Mutating a nanobody against a bacterial HxlR-type protein

The target is a bacterial HTH hxlR-type domain-containing protein, or possibly one domain of it: MPKKKASPKWRSGCPLNASVEILGDRWSLLIIRDMMLRGFRTYKEFLESYEKIATNILADRLRKLIAHGIITTERDPSDGRKLIYSLTPKGIDLAPVLTEMVLWAAGHEHTDNQALVRQIQKDKEQFLAAVRQRLTETRQTIGNKFRGTTRTSPDVRRVGPALP

The starting binder is a nanobody (VHH): EVQLVESGGGLVQPGGSLRLSCAASGSTFSLYNMAWYRQAPGKGRELVAGITRDFWTEYADSVKGRFTISRDNAKNTLYLQMNSLRPEDTAVYYCAFGPTVGRGGGSYDYWGQGTLVTVSS

In silico complex, binder last:
Amino acid sequence: MPKKKASPKWRSGCPLNASVEILGDRWSLLIIRDMMLRGFRTYKEFLESYEKIATNILADRLRKLIAHGIITTERDPSDGRKLIYSLTPKGIDLAPVLTEMVLWAAGHEHTDNQALVRQIQKDKEQFLAAVRQRLTETRQTIGNKFRGTTRTSPDVRRVGPALP
Amino acid sequence: EVQLVESGGGLVQPGGSLRLSCAASGSTFSLYNMAWYRQAPGKGRELVAGITRDFWTEYADSVKGRFTISRDNAKNTLYLQMNSLRPEDTAVYYCAFGPTVGRGGGSYDYWGQGTLVTVSS
């Protein structure tokens, strides 16, 4: 064999099959949904999925999403055991895919989250542009936060959780 | 810096309706995930409804179908439409804003002062 870098072996070369092998389980797209639409970034947050993902499945799926370059992880230098997960540009490019799945399911099944569906239907391209921009800014903010580890208390007066 | 002011609370009979508003100061309203929480006397603060900056919504089971959360980014205002009110909905209602990460009561960085809703005949 000539010197070739090994490629992942797909069951077939069809791009849809490649997508299914990466994302075609009950959890991977929901993890991505929670990152995109609910702002989840930590292992403990992912455990709060509406669908109640088990810990062993979550650990496995996060590892696989990292291996496929969809997400990355960084340690929080100020809390050395805390991992922060972010979507890569490859992961952010799944936003149109997720959006079309949402629209398809809402059109054919009884589902919730009509505010999301209406926002997408109003102007899909604007919705996608806004999502991509926010996800890109989030990656940049997370990188900046953990590069220097400096923390500043907010200057805003707050009503604490216990205040009536 | 964000300051939040709730309004729209009051006394209402069972079966009635109220619309709560949460006006926010600042130019970053569209960047926040938002929620309504409530706290009845002697009880802990509980999530009522949430809406992300991408318009994903969630509701506590006890209010699903009766309450509707919405946001108007142009007016910097978060709303809660409360229909078919019950005595157990009596509580102080708080709006809460959080950054792109975090959720639940401990995950939100900014809270309003609260508005009282009383449902009583």

The site is largely helical. The nanobody meets it mainly through CDR2, which lies against the target's Leu37, Arg38, Tyr50, Asn113, Leu116 and Arg134. Residues are numbered sequentially along each chain, not by an antibody scheme. Every structure and binding effect described here is computed, not measured. Each step mutates the working design, the best nanobody so far, and is compared with it.

Step 1. Phe55Ile in CDR2 and Arg103Lys in CDR3 weaken the modelled interaction and are dropped. Phe55 rests against the target's Gln119 and hydrogen-bonds to Leu116, backbone to backbone, while Arg103 forms a salt bridge with the target's Glu48. Isoleucine gives up a flat ring, and lysine keeps the charge but offers fewer hydrogen-bond donors. The variant cannot be placed reliably, so its contacts are unknown.

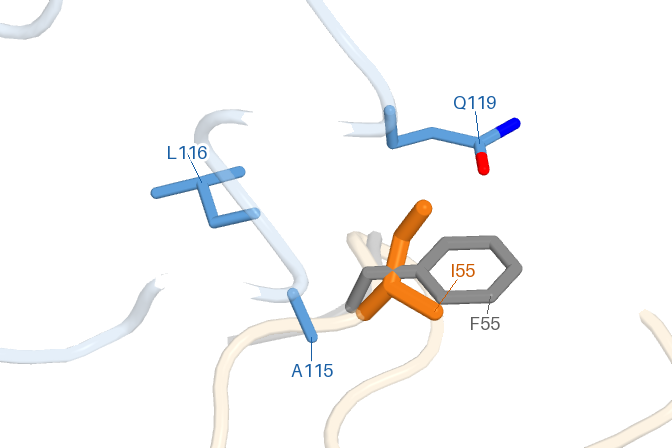
Phe55Ile near the target's Ala115, Leu116 and Gln119, with the variant laid onto the earlier pose (old side chain gray, new orange, target residues blue). Here and below, any dashes link polar atoms that lie close in one sampled model; the text counts only contacts that most of the models share.

Step 2. With Asp54Phe and Glu58Asn, both in CDR2, the nanobody is predicted to bind more weakly. Asp54 lies against the target's Leu37 and Val131 and pairs with Arg134. Glu58 pairs with the target's Arg38 and hydrogen-bonds to Tyr50. Neither replacement can form a salt bridge, but no dependable pose emerges to show which change matters. The working design stands.

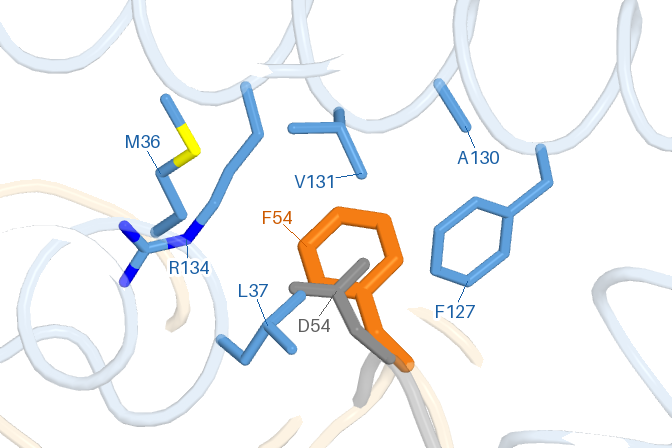
Asp54Phe among the target's Leu37, Phe127, Ala130, Val131 and Arg134.

Step 3. Thr52Ser in CDR2, combined with Arg103Lys, gives a weaker modelled interaction and is set aside. Thr52 touches the target's Leu37 and hydrogen-bonds to its backbone; serine retains the hydroxyl but lacks the methyl group. The pose is uncertain. Arg103Lys also appears in step 1, which casts suspicion on it without isolating it.

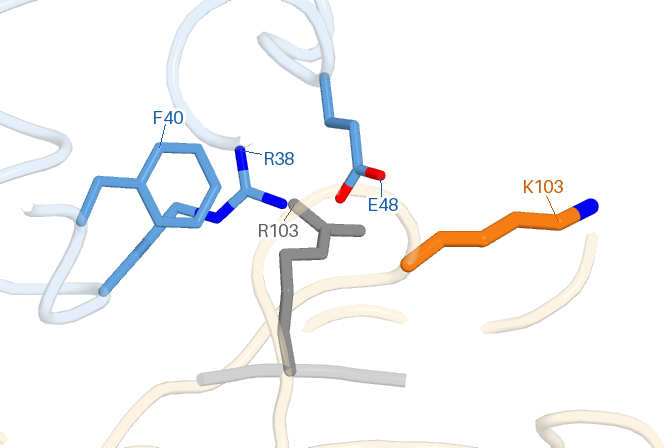
Arg103Lys near the target's Arg38, Phe40 and Glu48, overlaid on the earlier pose.

Step 4. The modelled interaction gets weaker with Thr57Ile in CDR2 and Asp109Gly in CDR3, and neither is kept. Thr57 hydrogen-bonds to the target's Asn113 through both backbone and side chain, whereas Asp109 has no lasting partner on the target. Losing the hydroxyl is a plausible cause, though without a trustworthy pose a more flexible CDR3 cannot be excluded.

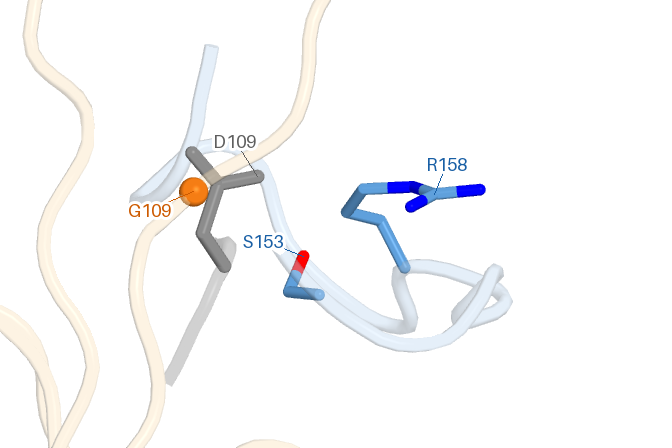
Asp109Gly with the target's Ser153 and Arg158.

Step 5. A variant carrying Arg53Gln in CDR2 and Tyr110Phe in CDR3 is predicted to bind more weakly and is discarded. Arg53 lies against the target's Arg134, despite their shared charge, and hydrogen-bonds to it through the nanobody backbone. Tyr110 only grazes the target's Val156. Glutamine should ease the repulsion but may give up useful packing; the placement is too uncertain to tell.

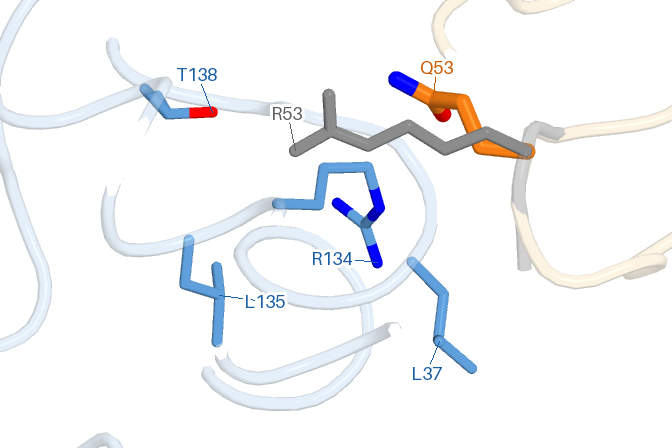
Arg53Gln beside the target's Leu37, Arg134, Leu135 and Thr138.

Step 6. Asp54Gly, paired with Gly106Val in CDR3, weakens the modelled interaction, so the working design is unchanged. Glycine leaves no side chain to meet the target's Leu37, Val131 or Arg134. Gly106 makes no persistent contact, but valine could restrict the loop's shape. Both explanations are inferences, as the variant has no settled pose.

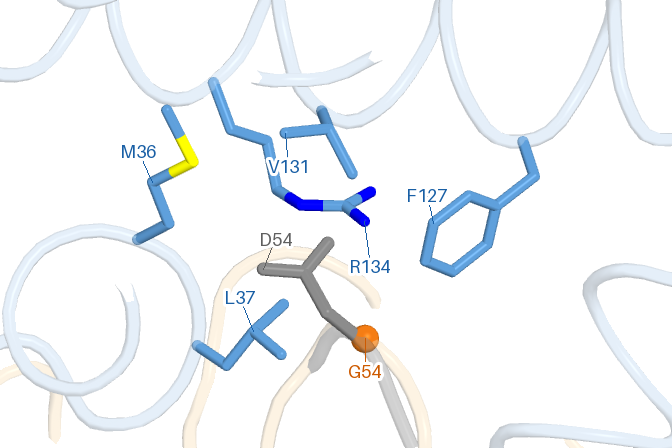
Asp54Gly near the target's Leu37, Val131 and Arg134, overlaid on the earlier pose.

Step 7. When Trp56Tyr in CDR2 joins Glu58Asn, the nanobody is predicted to bind more weakly, and the pair is rejected. Trp56 nestles among the target's Arg33, Leu37, Arg38, Tyr50, Asn113 and Leu116, hydrogen-bonding to Tyr50. Tyrosine puts a hydroxyl into this partly nonpolar space, and Asn58 cannot form a salt bridge with the target's Arg38. No reliable pose separates these effects.

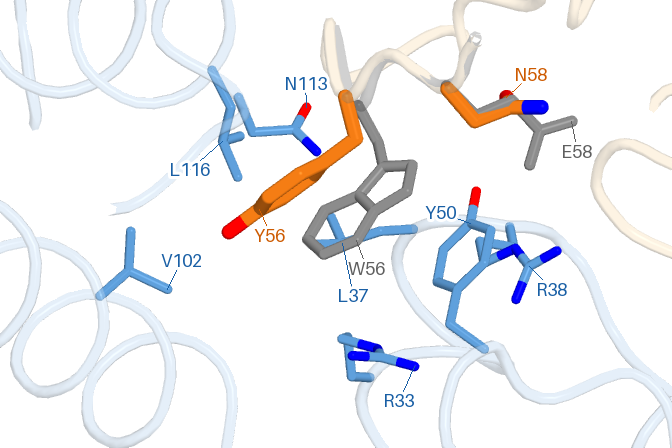
Trp56Tyr and Glu58Asn near the target's Arg33, Leu37, Arg38 and Tyr50, overlaid on the earlier pose.

Step 8. Arg53Glu and Asp109Glu make the modelled interaction weaker and are not retained. A glutamate near the target's Arg134 might be expected to turn repulsion into attraction, and the change at 109 merely lengthens a side chain with no regular target contact. Yet the variant finds no convincing pose, and the contacts do not explain why.

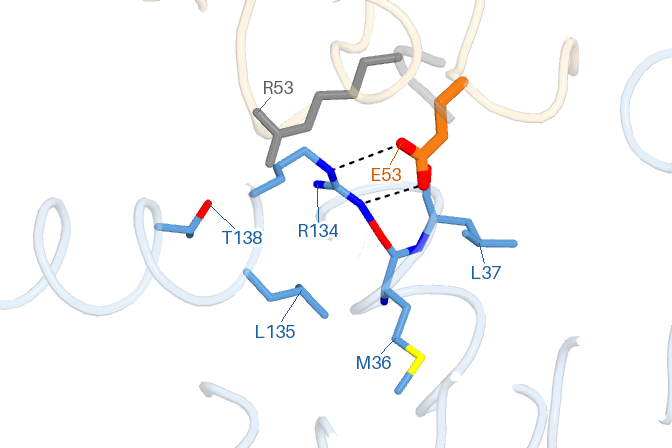
Arg53Glu beside the target's Leu37, Arg134, Leu135 and Thr138.

Step 9. Ser30Glu in CDR1 with Arg53Ser also yields a nanobody predicted to bind more weakly, which is dropped. Ser30 just brushes the target's Arg134, and serine at 53 offers little surface to lie against it. The pose is again unresolved. Taken with steps 5 and 8, this suggests that Arg53's packing may be worth the nearby like charge.

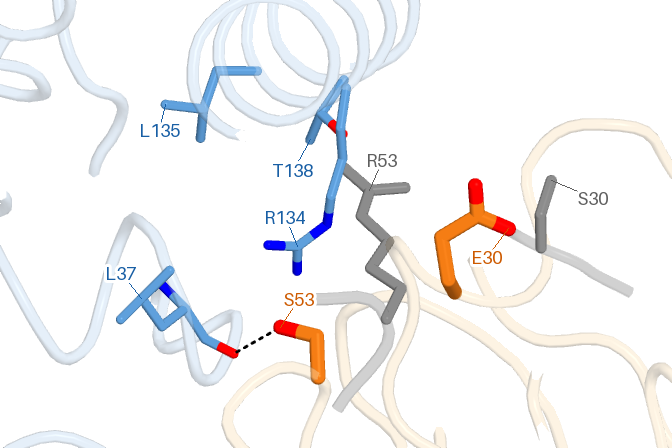
Arg53Ser and Ser30Glu near the target's Leu37, Arg134, Leu135 and Thr138.

Step 10. With Phe55His, Trp56Thr and Arg103Tyr, the modelled interaction gets weaker, and all are abandoned. Histidine makes the ring beside the target's Gln119 more polar, threonine probably leaves much of Trp56's space empty, and tyrosine cannot form a salt bridge with the target's Glu48. Without a credible pose, the loss cannot be apportioned.

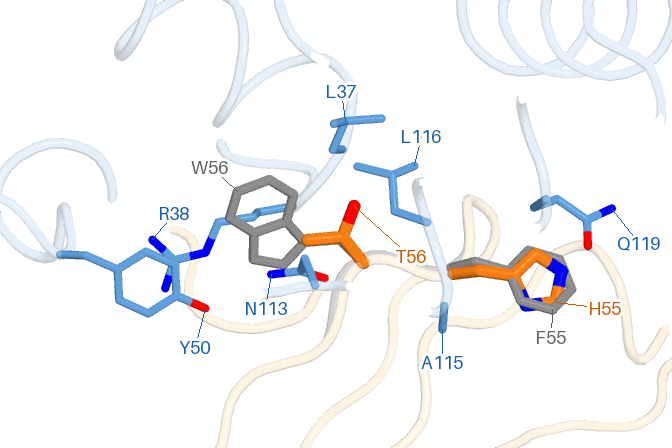
Trp56Thr and Phe55His near the target's Leu37, Arg38, Leu116 and Gln119, overlaid on the earlier pose.

Step 11. Asp54Phe and Trp56Phe make the modelled interaction far stronger, and this variant becomes the working design. The pose shifts. Phe54 gives up the salt bridge but still lies against the target's Leu37, Val131 and Arg134, and now reaches Phe127 and Ala130. This largely nonpolar patch appears to suit a ring better than a carboxylate. Phe56 keeps most of the tryptophan's neighbours, losing the target's Leu116 and the hydrogen bond to Tyr50. Asp54Phe also featured in step 2, so its company matters: Glu58 is intact here, and the smaller ring at 56 may help the loop settle.

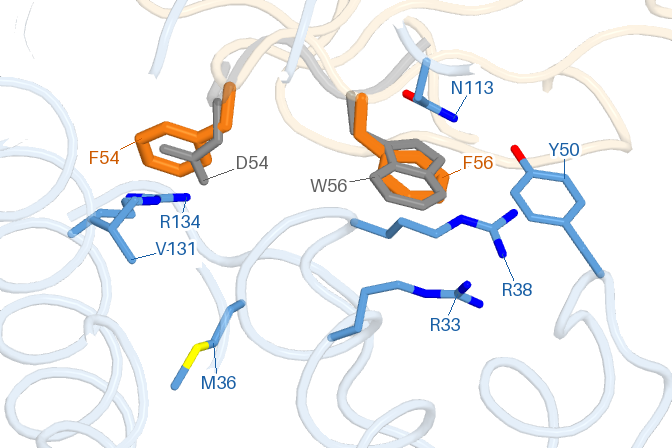
Trp56Phe and Asp54Phe with the target's Arg33, Arg38, Tyr50, Asn113, Val131 and Arg134.

Step 12. Adding Thr52Ser and, in CDR3, Pro99His gives a nanobody predicted to bind more tightly, and both are carried forward. Ser52 keeps the hydrogen bond to the backbone of the target's Leu37 but sheds the threonine's packing against Leu37 and Arg38. His99 lightly touches the target's Arg134, where proline had no steady contact. As the pose adjusts, the nanobody's Asn33 hydrogen-bonds to the target's Arg38 backbone, and its framework Lys64 to Tyr50. That tyrosine loses its contact with Phe56 and its hydrogen bond to Glu58. The gain may come from this repositioning more than from either new side chain.

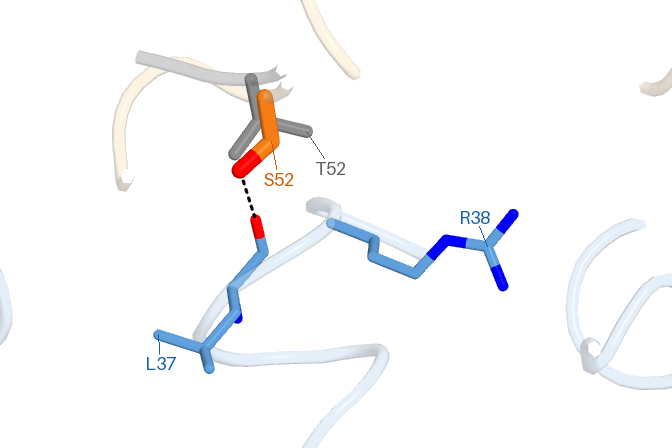
Thr52Ser beside the target's Leu37 and Arg38.

Step 13. Phe56Leu, together with Thr100Ser and Val101Ala in CDR3, weakens the modelled interaction and is not adopted. In a shifted pose, Ser100 hydrogen-bonds to the target's Glu45, Ala101 packs against and hydrogen-bonds to the target's Arg38, and the Arg103 backbone bonds to Glu48. Leu56, however, exchanges the target's Asn113 for Tyr50, and Lys64 loses its bond to that tyrosine. Removing the ring at 56 may cost more than the new bonds return.

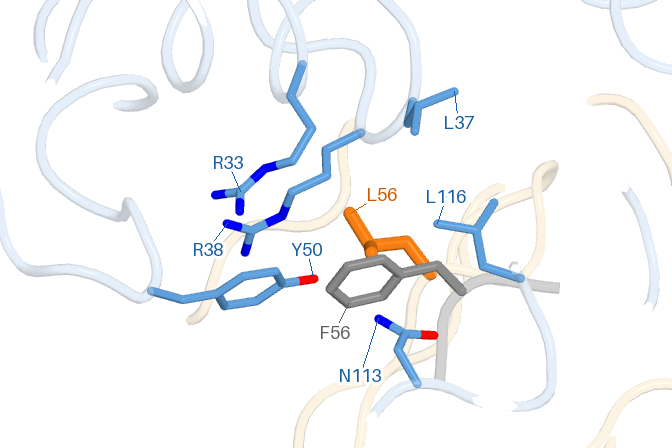
Phe56Leu among the target's Arg33, Leu37, Arg38, Tyr50 and Asn113.

Step 14. With Val101Ala, Gly104Ser and Gly105Pro, all in CDR3, the nanobody is predicted to bind more tightly and becomes the working design. The pose moves again. Valine had no stable contact, but Ala101 rests against the target's Arg38 and hydrogen-bonds through its backbone to both that residue's backbone and side chain. The smaller residue presumably lets the loop approach. Gly104 only skimmed the target's Glu45 and Glu48; now the backbones of Ser104 and Arg103 bond to Glu48. Pro105 makes no lasting contact but may stiffen the loop. The nanobody's Asn33 loses its bond to Arg38. Ala101 made the same contacts in step 13, which suggests that the loss there came from position 56 or 100.

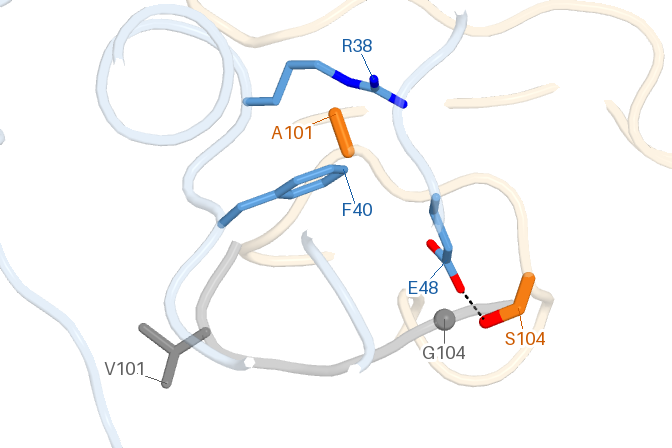
Val101Ala and Gly104Ser near the target's Arg38, Phe40 and Glu48, with the old binder laid onto the new pose.

Step 15. Phe54Pro and Phe56Gln leave the modelled interaction far weaker and are rejected. Both lost rings lie against the target's Leu37, with Phe54 extending to Phe127 and Val131, and Phe56 to Arg33, Arg38 and Asn113. Proline is short and constrains the backbone, while glutamine is polar. No firm pose remains, consistent with the rings anchoring CDR2.

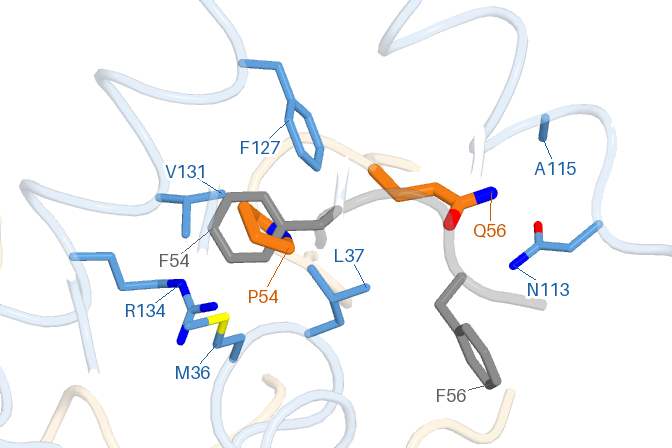
Phe54Pro and Phe56Gln near the target's Leu37, Asn113, Phe127, Val131 and Arg134.

Step 16. A variant with Arg53Lys, Phe54Asn and Phe55Tyr is predicted to bind far more weakly and is discarded. Lysine keeps the charge beside the target's Arg134, and tyrosine adds a hydroxyl to the ring that meets the target's Ala115 and Gln119. Asparagine is the more drastic change, a small polar group facing the nonpolar patch around the target's Val131. It is the likeliest cause, although it is not isolated and the pose is undetermined.

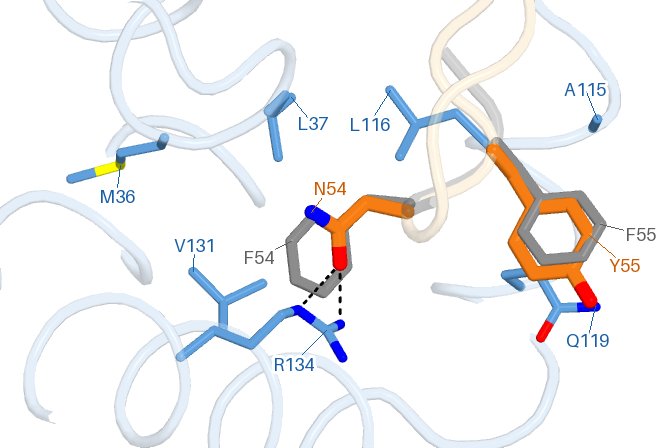
Phe54Asn and Phe55Tyr near the target's Leu37, Ala115, Gln119, Val131 and Arg134.

The best design is that of step 14, carrying Thr52Ser, Asp54Phe, Trp56Phe, Pro99His, Val101Ala, Gly104Ser and Gly105Pro. Its interface is modelled with confidence, and it is predicted to bind far more tightly than the starting nanobody: EVQLVESGGGLVQPGGSLRLSCAASGSTFSLYNMAWYRQAPGKGRELVAGISRFFFTEYADSVKGRFTISRDNAKNTLYLQMNSLRPEDTAVYYCAFGHTAGRSPGSYDYWGQGTLVTVSS

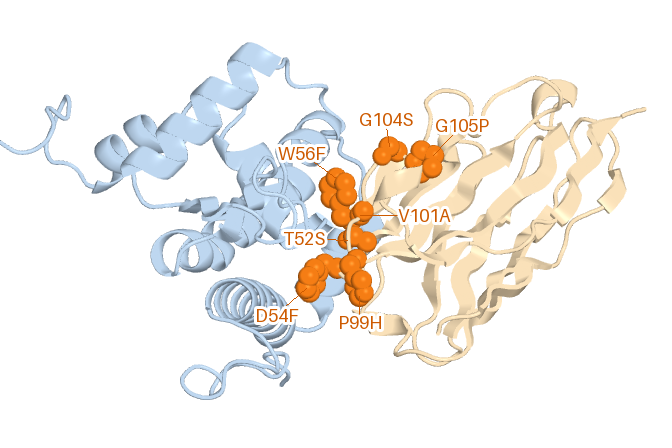
The whole final complex, with the target pale blue, the binder pale orange and side chains that differ from the start as orange spheres.

Against this target, the predictions favor an aromatic CDR2. Phe54 covers the nonpolar patch of the target's Leu37, Phe127, Ala130 and Val131. Phe55 lies against the target's Ala115 and Gln119, and Phe56 among its Arg33, Leu37, Arg38 and Asn113. Around these rings, they favor hydroxyls at 52 and 57 for the target's Leu37 backbone and Asn113, an acid at 58 for its Arg38, and arginine retained at 53 and 103. In CDR3, they favor a small residue at 101 and backbone groups that reach the target's Arg38 and Glu48.

The changes to avoid appear to be small or polar residues at 54, loss of the ring at 55 or 56, neutralizing Glu58, and replacing Arg53 merely to relieve a like charge. Because the mutations came in combinations, these preferences are inferred from patterns and no single substitution is proven.